The site on phosphopantetheine adenylyltransferase posed a mixed chemical problem: an exposed strand edge needed backbone hydrogen-bond partners, while the neighboring helices presented greasy side chains fringed with charges. Structures and binding outcomes here all came from computer modeling, not measurement.

Target sequence: MTEKKKKIAIYPGTFDPVTNGHIDLVLRAKDIFDKVFVSIGINRSYSGLLVDHAHSKGAVALIRGLRALSDFEYEFQLALMNRKLAEEISTVFLMPHEKYTYVNSSLIRNLAQLGQDVSDFVPASVQEALKRKFFK

Starting minibinder: QDEDLFEWLLAFIDNEEIDEEDDEEQILFALVNIAALAQELQGGVPAEDNENFKIEKISEDRYEATFDVDGKTLIITIERDRQ

Computed backbone of the complex, before any changes:
Amino acid sequence: MTEKKKKIAIYPGTFDPVTNGHIDLVLRAKDIFDKVFVSIGINRSYSGLLVDHAHSKGAVALIRGLRALSDFEYEFQLALMNRKLAEEISTVFLMPHEKYTYVNSSLIRNLAQLGQDVSDFVPASVQEALKRKFFK
Amino acid sequence: QDEDLFEWLLAFIDNEEIDEEDDEEQILFALVNIAALAQELQGGVPAEDNENFKIEKISEDRYEATFDVDGKTLIITIERDRQ
Repeated sequence: MTEKKKKIAIYPGTFDPVTNGHIDLVLRAKDIFDKVFVSIGINRSYSGLLVDHAHSKGAVALIRGLRALSDFEYEFQLALMNRKLAEEISTVFLMPHEKYTYVNSSLIRNLAQLGQDVSDFVPASVQEALKRKFFK
Repeated sequence: QDEDLFEWLLAFIDNEEIDEEDDEEQILFALVNIAALAQELQGGVPAEDNENFKIEKISEDRYEATFDVDGKTLIITIERDRQ
């Protein structure tokens, strides 16, 4: 009996904060891959080093979320560059549920700073963490 | 509730002897986001009560949490650059 090779993927980002869109993408990713690394960077850019990170984890795929229309050309160029740097690592684009297509972390931070309720878009503990961060 | 989670994470931070207060706040916020992700993915089980959710300090700048969802392994890694 031949053992199947595990399919490992990296989902990189800042997740500042984690949103319901991120959670939805992780749920979708776990149905495709056997193992998913959610790689959170603080004060760091993964630009240019992403394939090295993926290599270190034995990943076959990099997961990117598709949301705003203005992302496509940048993401396409990045995917082509990453393929050139490591042909064995594929970029996989996943789309979150359409109710989250307008949600991103910077919008959530801005709304939370204004005291707005963001509980439709983030878990309750994340909204509480945002309140503590901005309204100590 | 959320206060139990925050107390649990603050105890973790205390036990790991994180050296700088502004690093502590960045790390706490990142750990809350990890715990929230795990909770939502595991049907709402509070992270502080979940034996299938573990946070480890790998180095001063790297943390890792591992948990399973529907037989699939999820690993959350945090990496930061010091300033």

The binder began with strand 3 paired along target Asp34 to Ile42 and helix 2 lying against the target's helices and a loop. Each variant was built on the parent sequence, meaning the best design so far. All mutations were in the binder.

## Variant 1

Next to the parent sequence, Glu3→Trp/Thr77→Ile/Glu79→Phe was predicted to bind much worse. On strand 3, Ile77 traded a hydrogen bond with target Ser39 for packing on Phe37. Phe79 reached target Tyr46 and His53 but gave up the salt bridge to Arg44, a plausible cost. Trp3 made no lasting contact.

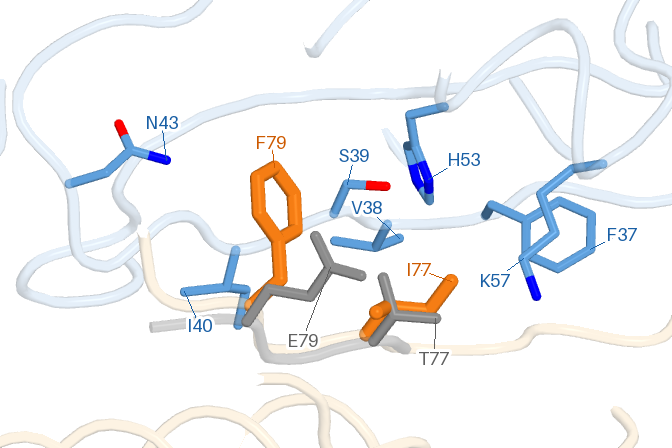
Glu79→Phe/Thr77→Ile near target Phe37, Ser39 and His53, with old side chains gray, new ones orange and target residues blue. The close-ups each come from a single predicted structure, whose polar contacts are dashed; the text counts only contacts that most of the models share.

## Variant 2

Modeling suggested that Glu64→Pro/Asp70→Asn/Ile75→Met cost considerable affinity. Neutralizing loop residue 70 removed its salt bridge to target Lys30, and Met75 lost target Lys35. Proline, which lacks a backbone NH, may also have disturbed strand 2.

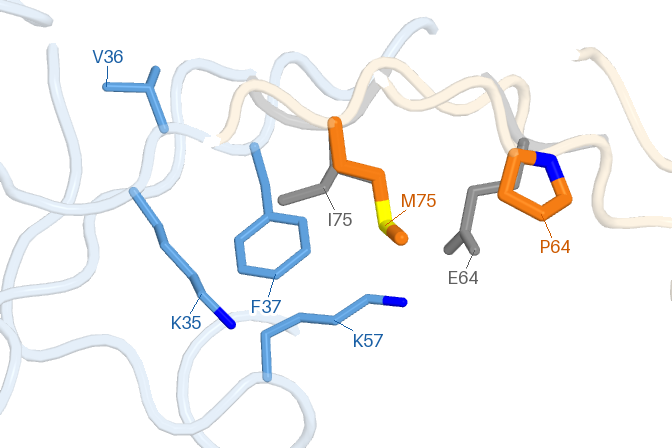
Ile75→Met/Glu64→Pro with target Lys35, Phe37 and Lys57.

## Variant 3

Applied to the parent sequence, Asn33→Val/Leu37→Trp/Glu79→Tyr strongly disfavored predicted binding. On helix 2, Trp37 touched more of the target, but Val33 could not hydrogen-bond to the target Val18 backbone. Tyr79 lost the salt bridge to target Arg44 and backbone pairing with Ile42. Extra bulk apparently did not compensate.

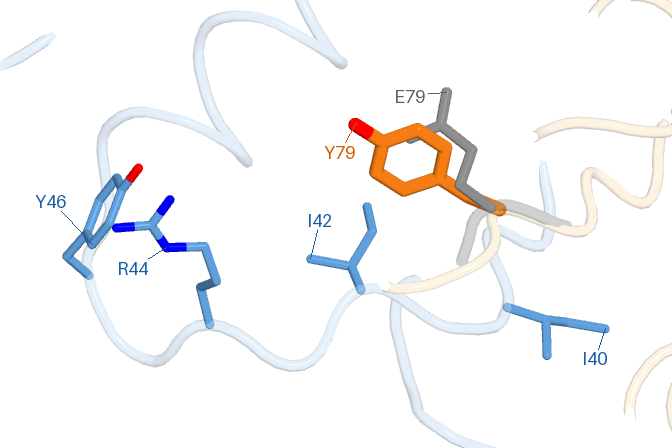
Glu79→Tyr with target Ile40, Ile42, Arg44 and Tyr46.

## Variant 4

Per the model, Ala36→Arg/Thr73→Trp/Gln83→Ser probably impaired recognition severely. No reliable bound arrangement emerged. Ala36 had rested on target Pro123 and Thr73 on Lys35, so crowding was conceivable at either.

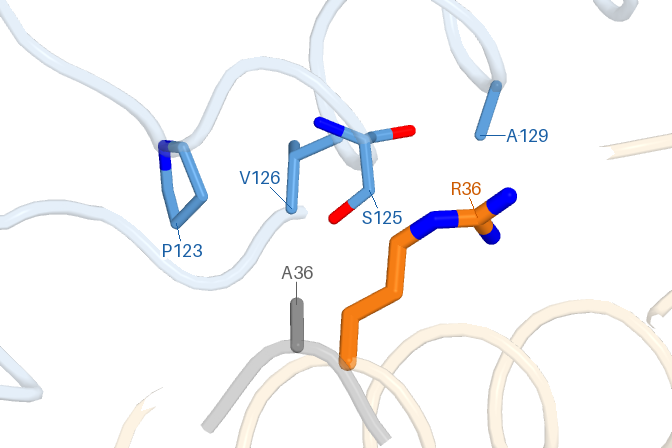
Ala36→Arg with target Pro123, Ser125 and Val126.

## Variant 5

Glu64→Phe/Asp70→Asn/Asp81→Gly was expected to bind far more weakly than the parent sequence. Asn70 again forfeited the bridge to target Lys30. Gly81, ending strand 3, kept its backbone bond but lost packing on target Asn43 and Arg44. Phe64 only grazed the target.

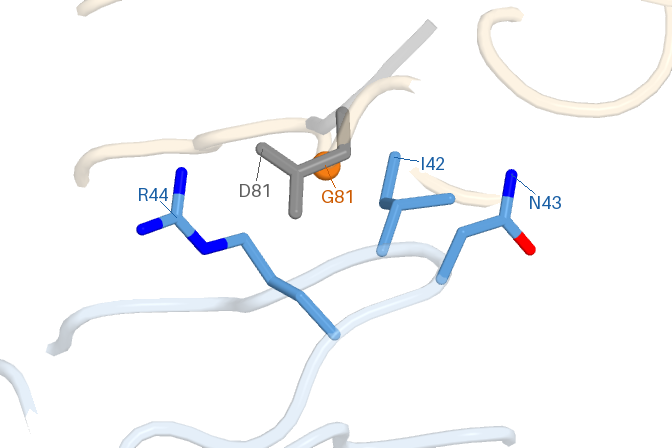
Asp81→Gly with target Ile42, Asn43 and Arg44.

## Variant 6

With Leu28→Phe/Leu37→Ile/Leu41→Val, the binder gained modeled affinity, and this became the parent sequence. Within helix 2, Ile37 shifted from target Ile23 and Val38 to Val18, Val41 kept only target Leu27, and Phe28 made no persistent contact. Binder Asn33 gained a hydrogen bond to the target Phe15 backbone. The helix may have seated better, but no single mutation could be credited.

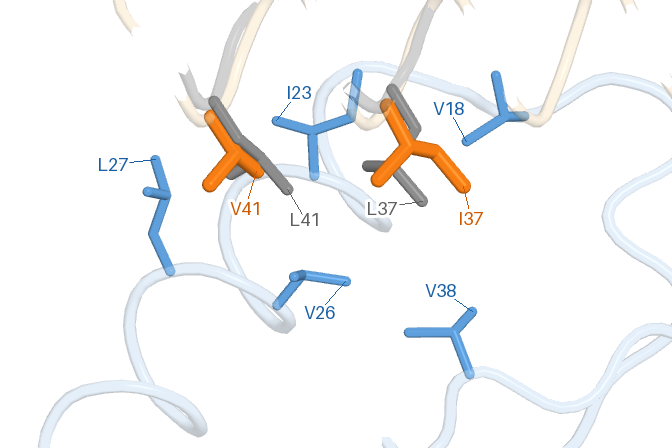
Leu41→Val/Leu37→Ile with target Val18, Ile23, Val26, Leu27 and Val38.

## Variant 7

Ile37→Leu/Leu74→Ile/Thr77→Ile favored binding in the prediction and was carried forward. The restored Leu37 packed against target Ile23, Val26 and Val38. Ile74 kept target Val36 while releasing Val26, which binder Val41 picked up. Ile77 added packing on target Phe37, and binder Glu79 now hydrogen-bonded to target Tyr46.

Isoleucine suits strands and nonpolar neighbors, which may have helped. Thr77→Ile had also appeared in variant 1, so that loss probably arose from its companions or context.

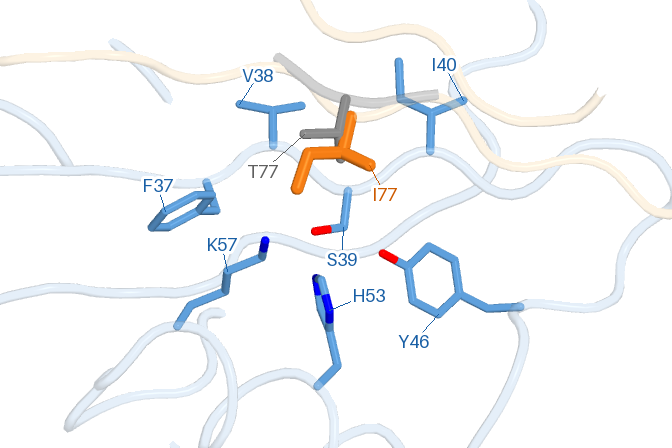
Thr77→Ile with target Phe37, Val38, Ser39 and Ile40.

## Variant 8

The model indicated that Asp2→Thr/Ala30→Phe/Ile78→Lys probably harmed recognition greatly. Thr2, on helix 1, moved from target Ser125 to Glu128, and Phe30 merely brushed target Ile40. Lys78 lost target Ile42 and put a charge beside nonpolar Ile40, a likely penalty.

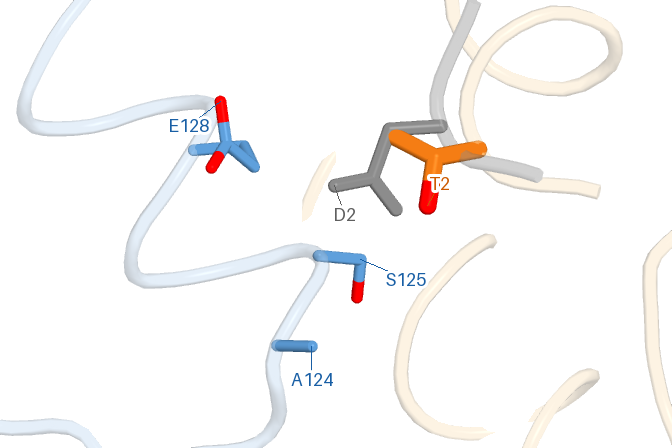
Asp2→Thr with target Ala124, Ser125 and Glu128.

## Variant 9

Asp2→Thr/Phe29→Tyr/Val32→Ile was predicted to bind about as well as the parent sequence, which was retained. Tyr29 lost target Pro17 but hydrogen-bonded to Asp16 and kept Ala129, Leu130 and Lys133. Ile32 preserved valine's contacts. Thr2 seemed tolerable, pointing to the other mutations in variant 8.

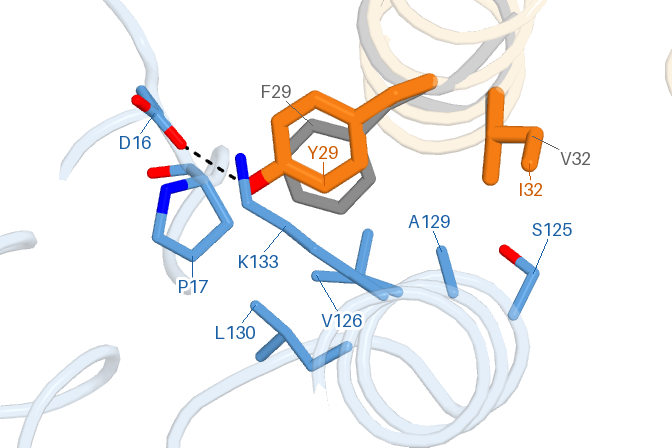
Phe29→Tyr/Val32→Ile with target Asp16, Pro17, Ser125, Ala129 and Leu130.

## Variant 10

Modeling suggested a steep loss of affinity upon Glu40→Val/Val41→Ile/Thr73→Ile. On helix 2, Val40 no longer reached target Pro123, while Ile41 lost Val26 and scarcely met Leu27. Ile73 kept threonine's contacts, so suspicion fell on the helix, although the binder's Asp70 also lost its salt bridge.

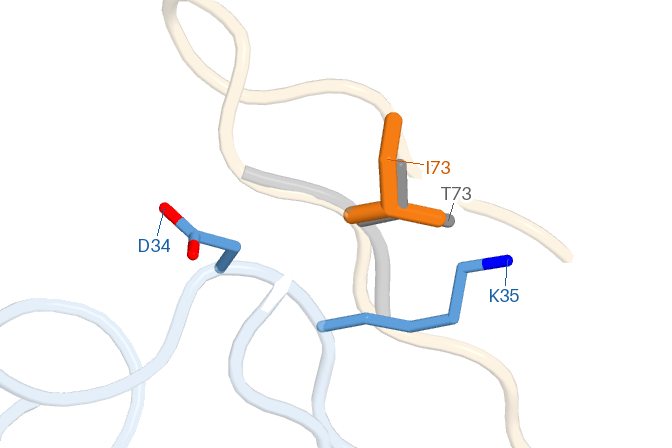
Thr73→Ile with target Asp34 and Lys35.

## Variant 11

Phe29→Ile/Asn33→Glu/Ile34→Phe weighed heavily against computed binding. Ile29 lost the ring's entire patch of target Pro17, Ala129, Leu130 and Lys133, the likeliest cause. Glu33 kept the hydrogen bond to target Val18 but brought charge into nonpolar surroundings. Phe34 stayed clear of the target.

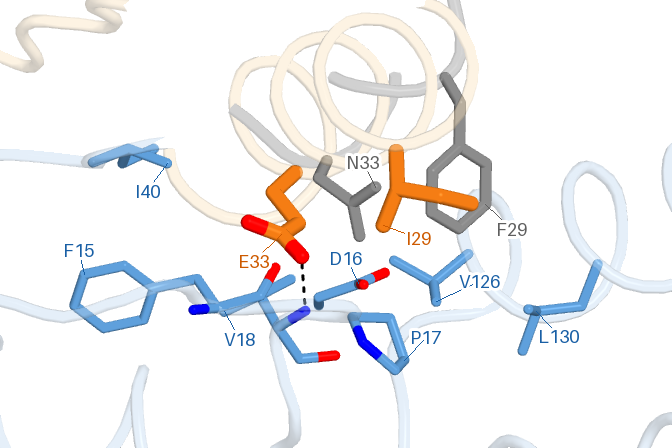
Asn33→Glu/Phe29→Ile with target Pro17, Val18, Val126 and Leu130.

## Variant 12

According to the model, Glu40→Leu/Ile74→Val/Ile75→Val probably weakened recognition sharply. Leu40 kept glutamate's partners, Val74 swapped target Val36 for Val26, and Val75 lost target Lys35. These modest shifts did not readily explain so large a drop.

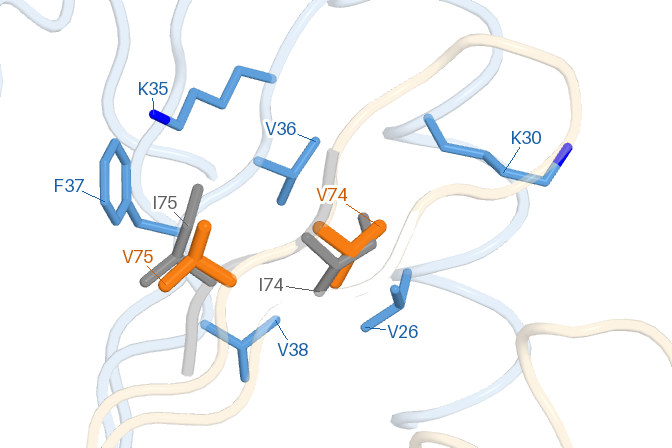
Ile75→Val/Ile74→Val with target Val26, Lys35, Val36 and Phe37.

## Variant 13

Against the parent sequence, Asn33→Val/Ala36→Val/Arg62→His was predicted to bind worse. His62, on strand 2, removed a like-charge approach to target Lys57, but Val33 lost the hydrogen bond to target Val18. Val36 added target Ile23 while binder Val32 and Glu40 lost packing, perhaps because the helix was nudged aside.

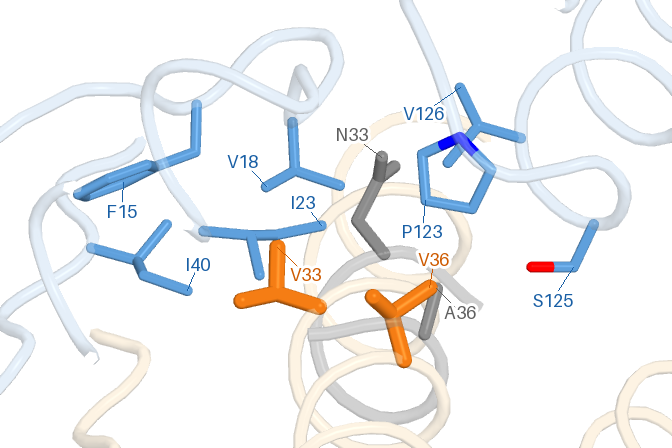
Asn33→Val/Ala36→Val with target Val18, Ile23, Ile40 and Pro123.

## Variant 14

Upon Glu25→Asp/Ile77→Phe/Glu79→Asp, modeled affinity fell substantially. Asp25 kept its bridge to target Lys136, Phe77 spread toward target His53 and Lys57, and Asp79 exchanged the target Tyr46 hydrogen bond for an Arg44 salt bridge. The contacts offered no clear explanation.

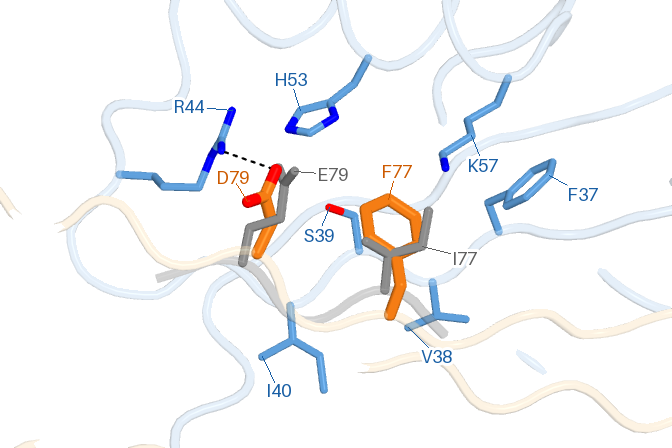
Ile77→Phe/Glu79→Asp with target Phe37, Arg44, His53 and Lys57.

## Variant 15

Arg62→Ser/Lys72→Glu/Glu79→Val was strongly unfavorable for predicted binding. Glu72 lost its hydrogen bond to the target Lys30 backbone and its packing on Asp34, while Val79 lost backbone pairing and the bond to target Tyr46. Loosening both ends of strand 3 plausibly outweighed any charge relief from Ser62.

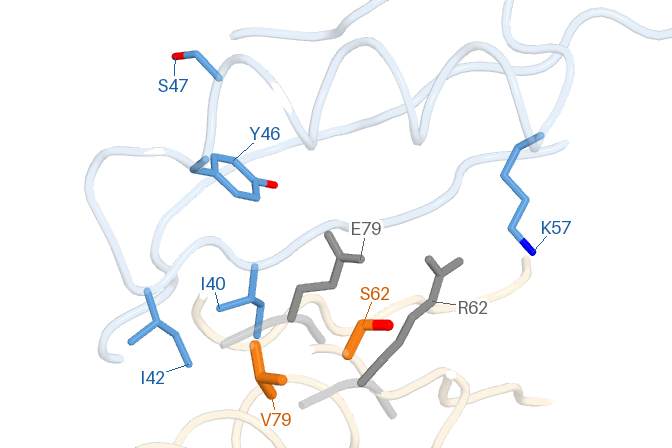
Glu79→Val/Arg62→Ser with target Ile40, Ile42, Tyr46 and Lys57.

## Variant 16

In the model, Leu37→Asn/Lys72→Val/Glu79→Ala probably damaged recognition badly, and the complex could not be placed with confidence. The mutations made a hydrophobic contact polar and removed two hydrogen-bonding side chains, any of which might have mattered.

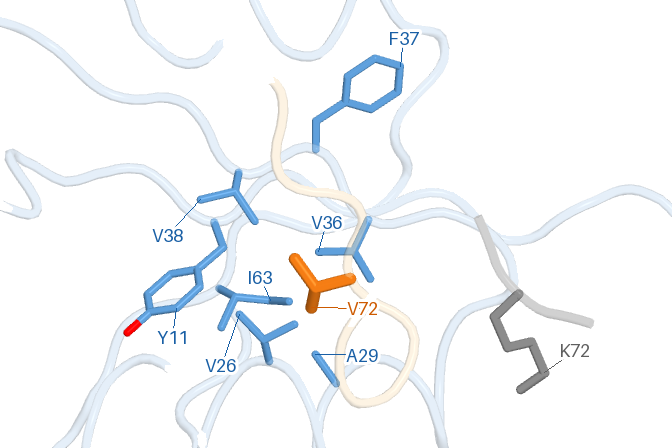
Lys72→Val, overlaid on the earlier design's binding position, with target Val26, Ala29 and Val36.

## Variant 17

Phe6→Glu/Thr73→His/Ile76→Tyr was expected to bind much less well than the parent sequence. Glu6 replaced helix 1 packing on target Glu128, Ala129 and Arg132 with a salt bridge to Arg132. His73 lost backbone pairing with target Asp34, and Tyr76 lost Ile40. The new charge pair apparently could not offset these losses.

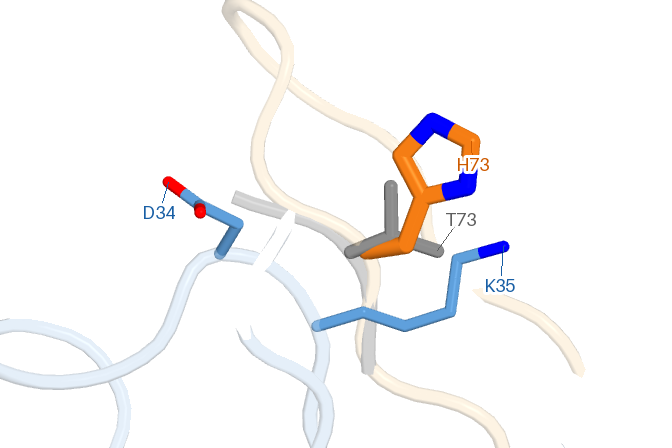
Thr73→His with target Asp34 and Lys35.

## Variant 18

Modeling suggested that the binder lost much affinity with Val41→Glu/Glu79→Asp/Asp81→Leu. Glu41 lost target Val26 and set a carboxylate against Leu27, probably a poor match. The shorter Asp79 again missed target Tyr46, while Leu81 packed on target Arg44.

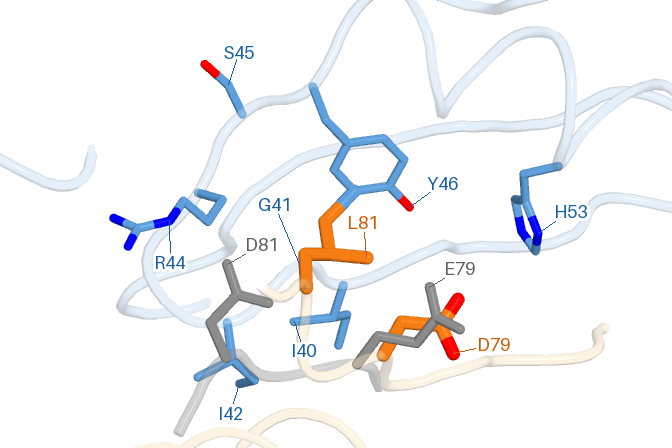
Glu79→Asp/Asp81→Leu with target Ile42, Arg44 and Tyr46.

## The resulting design

Variant 7 was the best overall, with a confidently modeled interface and better predicted binding than the start. Its net mutations were Leu28→Phe/Leu41→Val/Leu74→Ile/Thr77→Ile.

Final sequence: QDEDLFEWLLAFIDNEEIDEEDDEEQIFFALVNIAALAQEVQGGVPAEDNENFKIEKISEDRYEATFDVDGKTIIIIIERDRQ

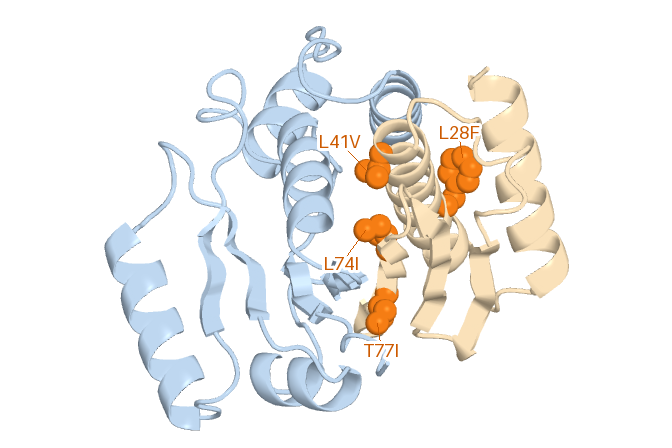
The whole final complex, with the target pale blue, the binder pale orange and side chains differing from the start as orange spheres.

## What the target asked for

Mutations always came in threes, so individual preferences remained inferences. The predictions favored continuous strand pairing along target Asp34 to Ile42, with binder Thr73 followed by isoleucines at 74 through 78 covering target Val36, Phe37, Val38, Ile40 and Ile42. Binder Lys72, Asp70 and Glu79 supplied polar anchors to target Lys30 and Tyr46. Every variant that replaced one of them fared far worse in the model.

On the binder's helices, the predictions favored Phe6 and phenylalanine or tyrosine at 29 against the target helix around Ala129. They also favored Asn33 bonding to the target Val18 backbone, a small residue at 36, Glu40 reaching target Pro123, and Leu37 and Val41 over the target's Ile23, Val26 and Leu27 patch. They argued against charges on nonpolar patches, shortening the polar anchors, and adding bulk merely to touch more of the target.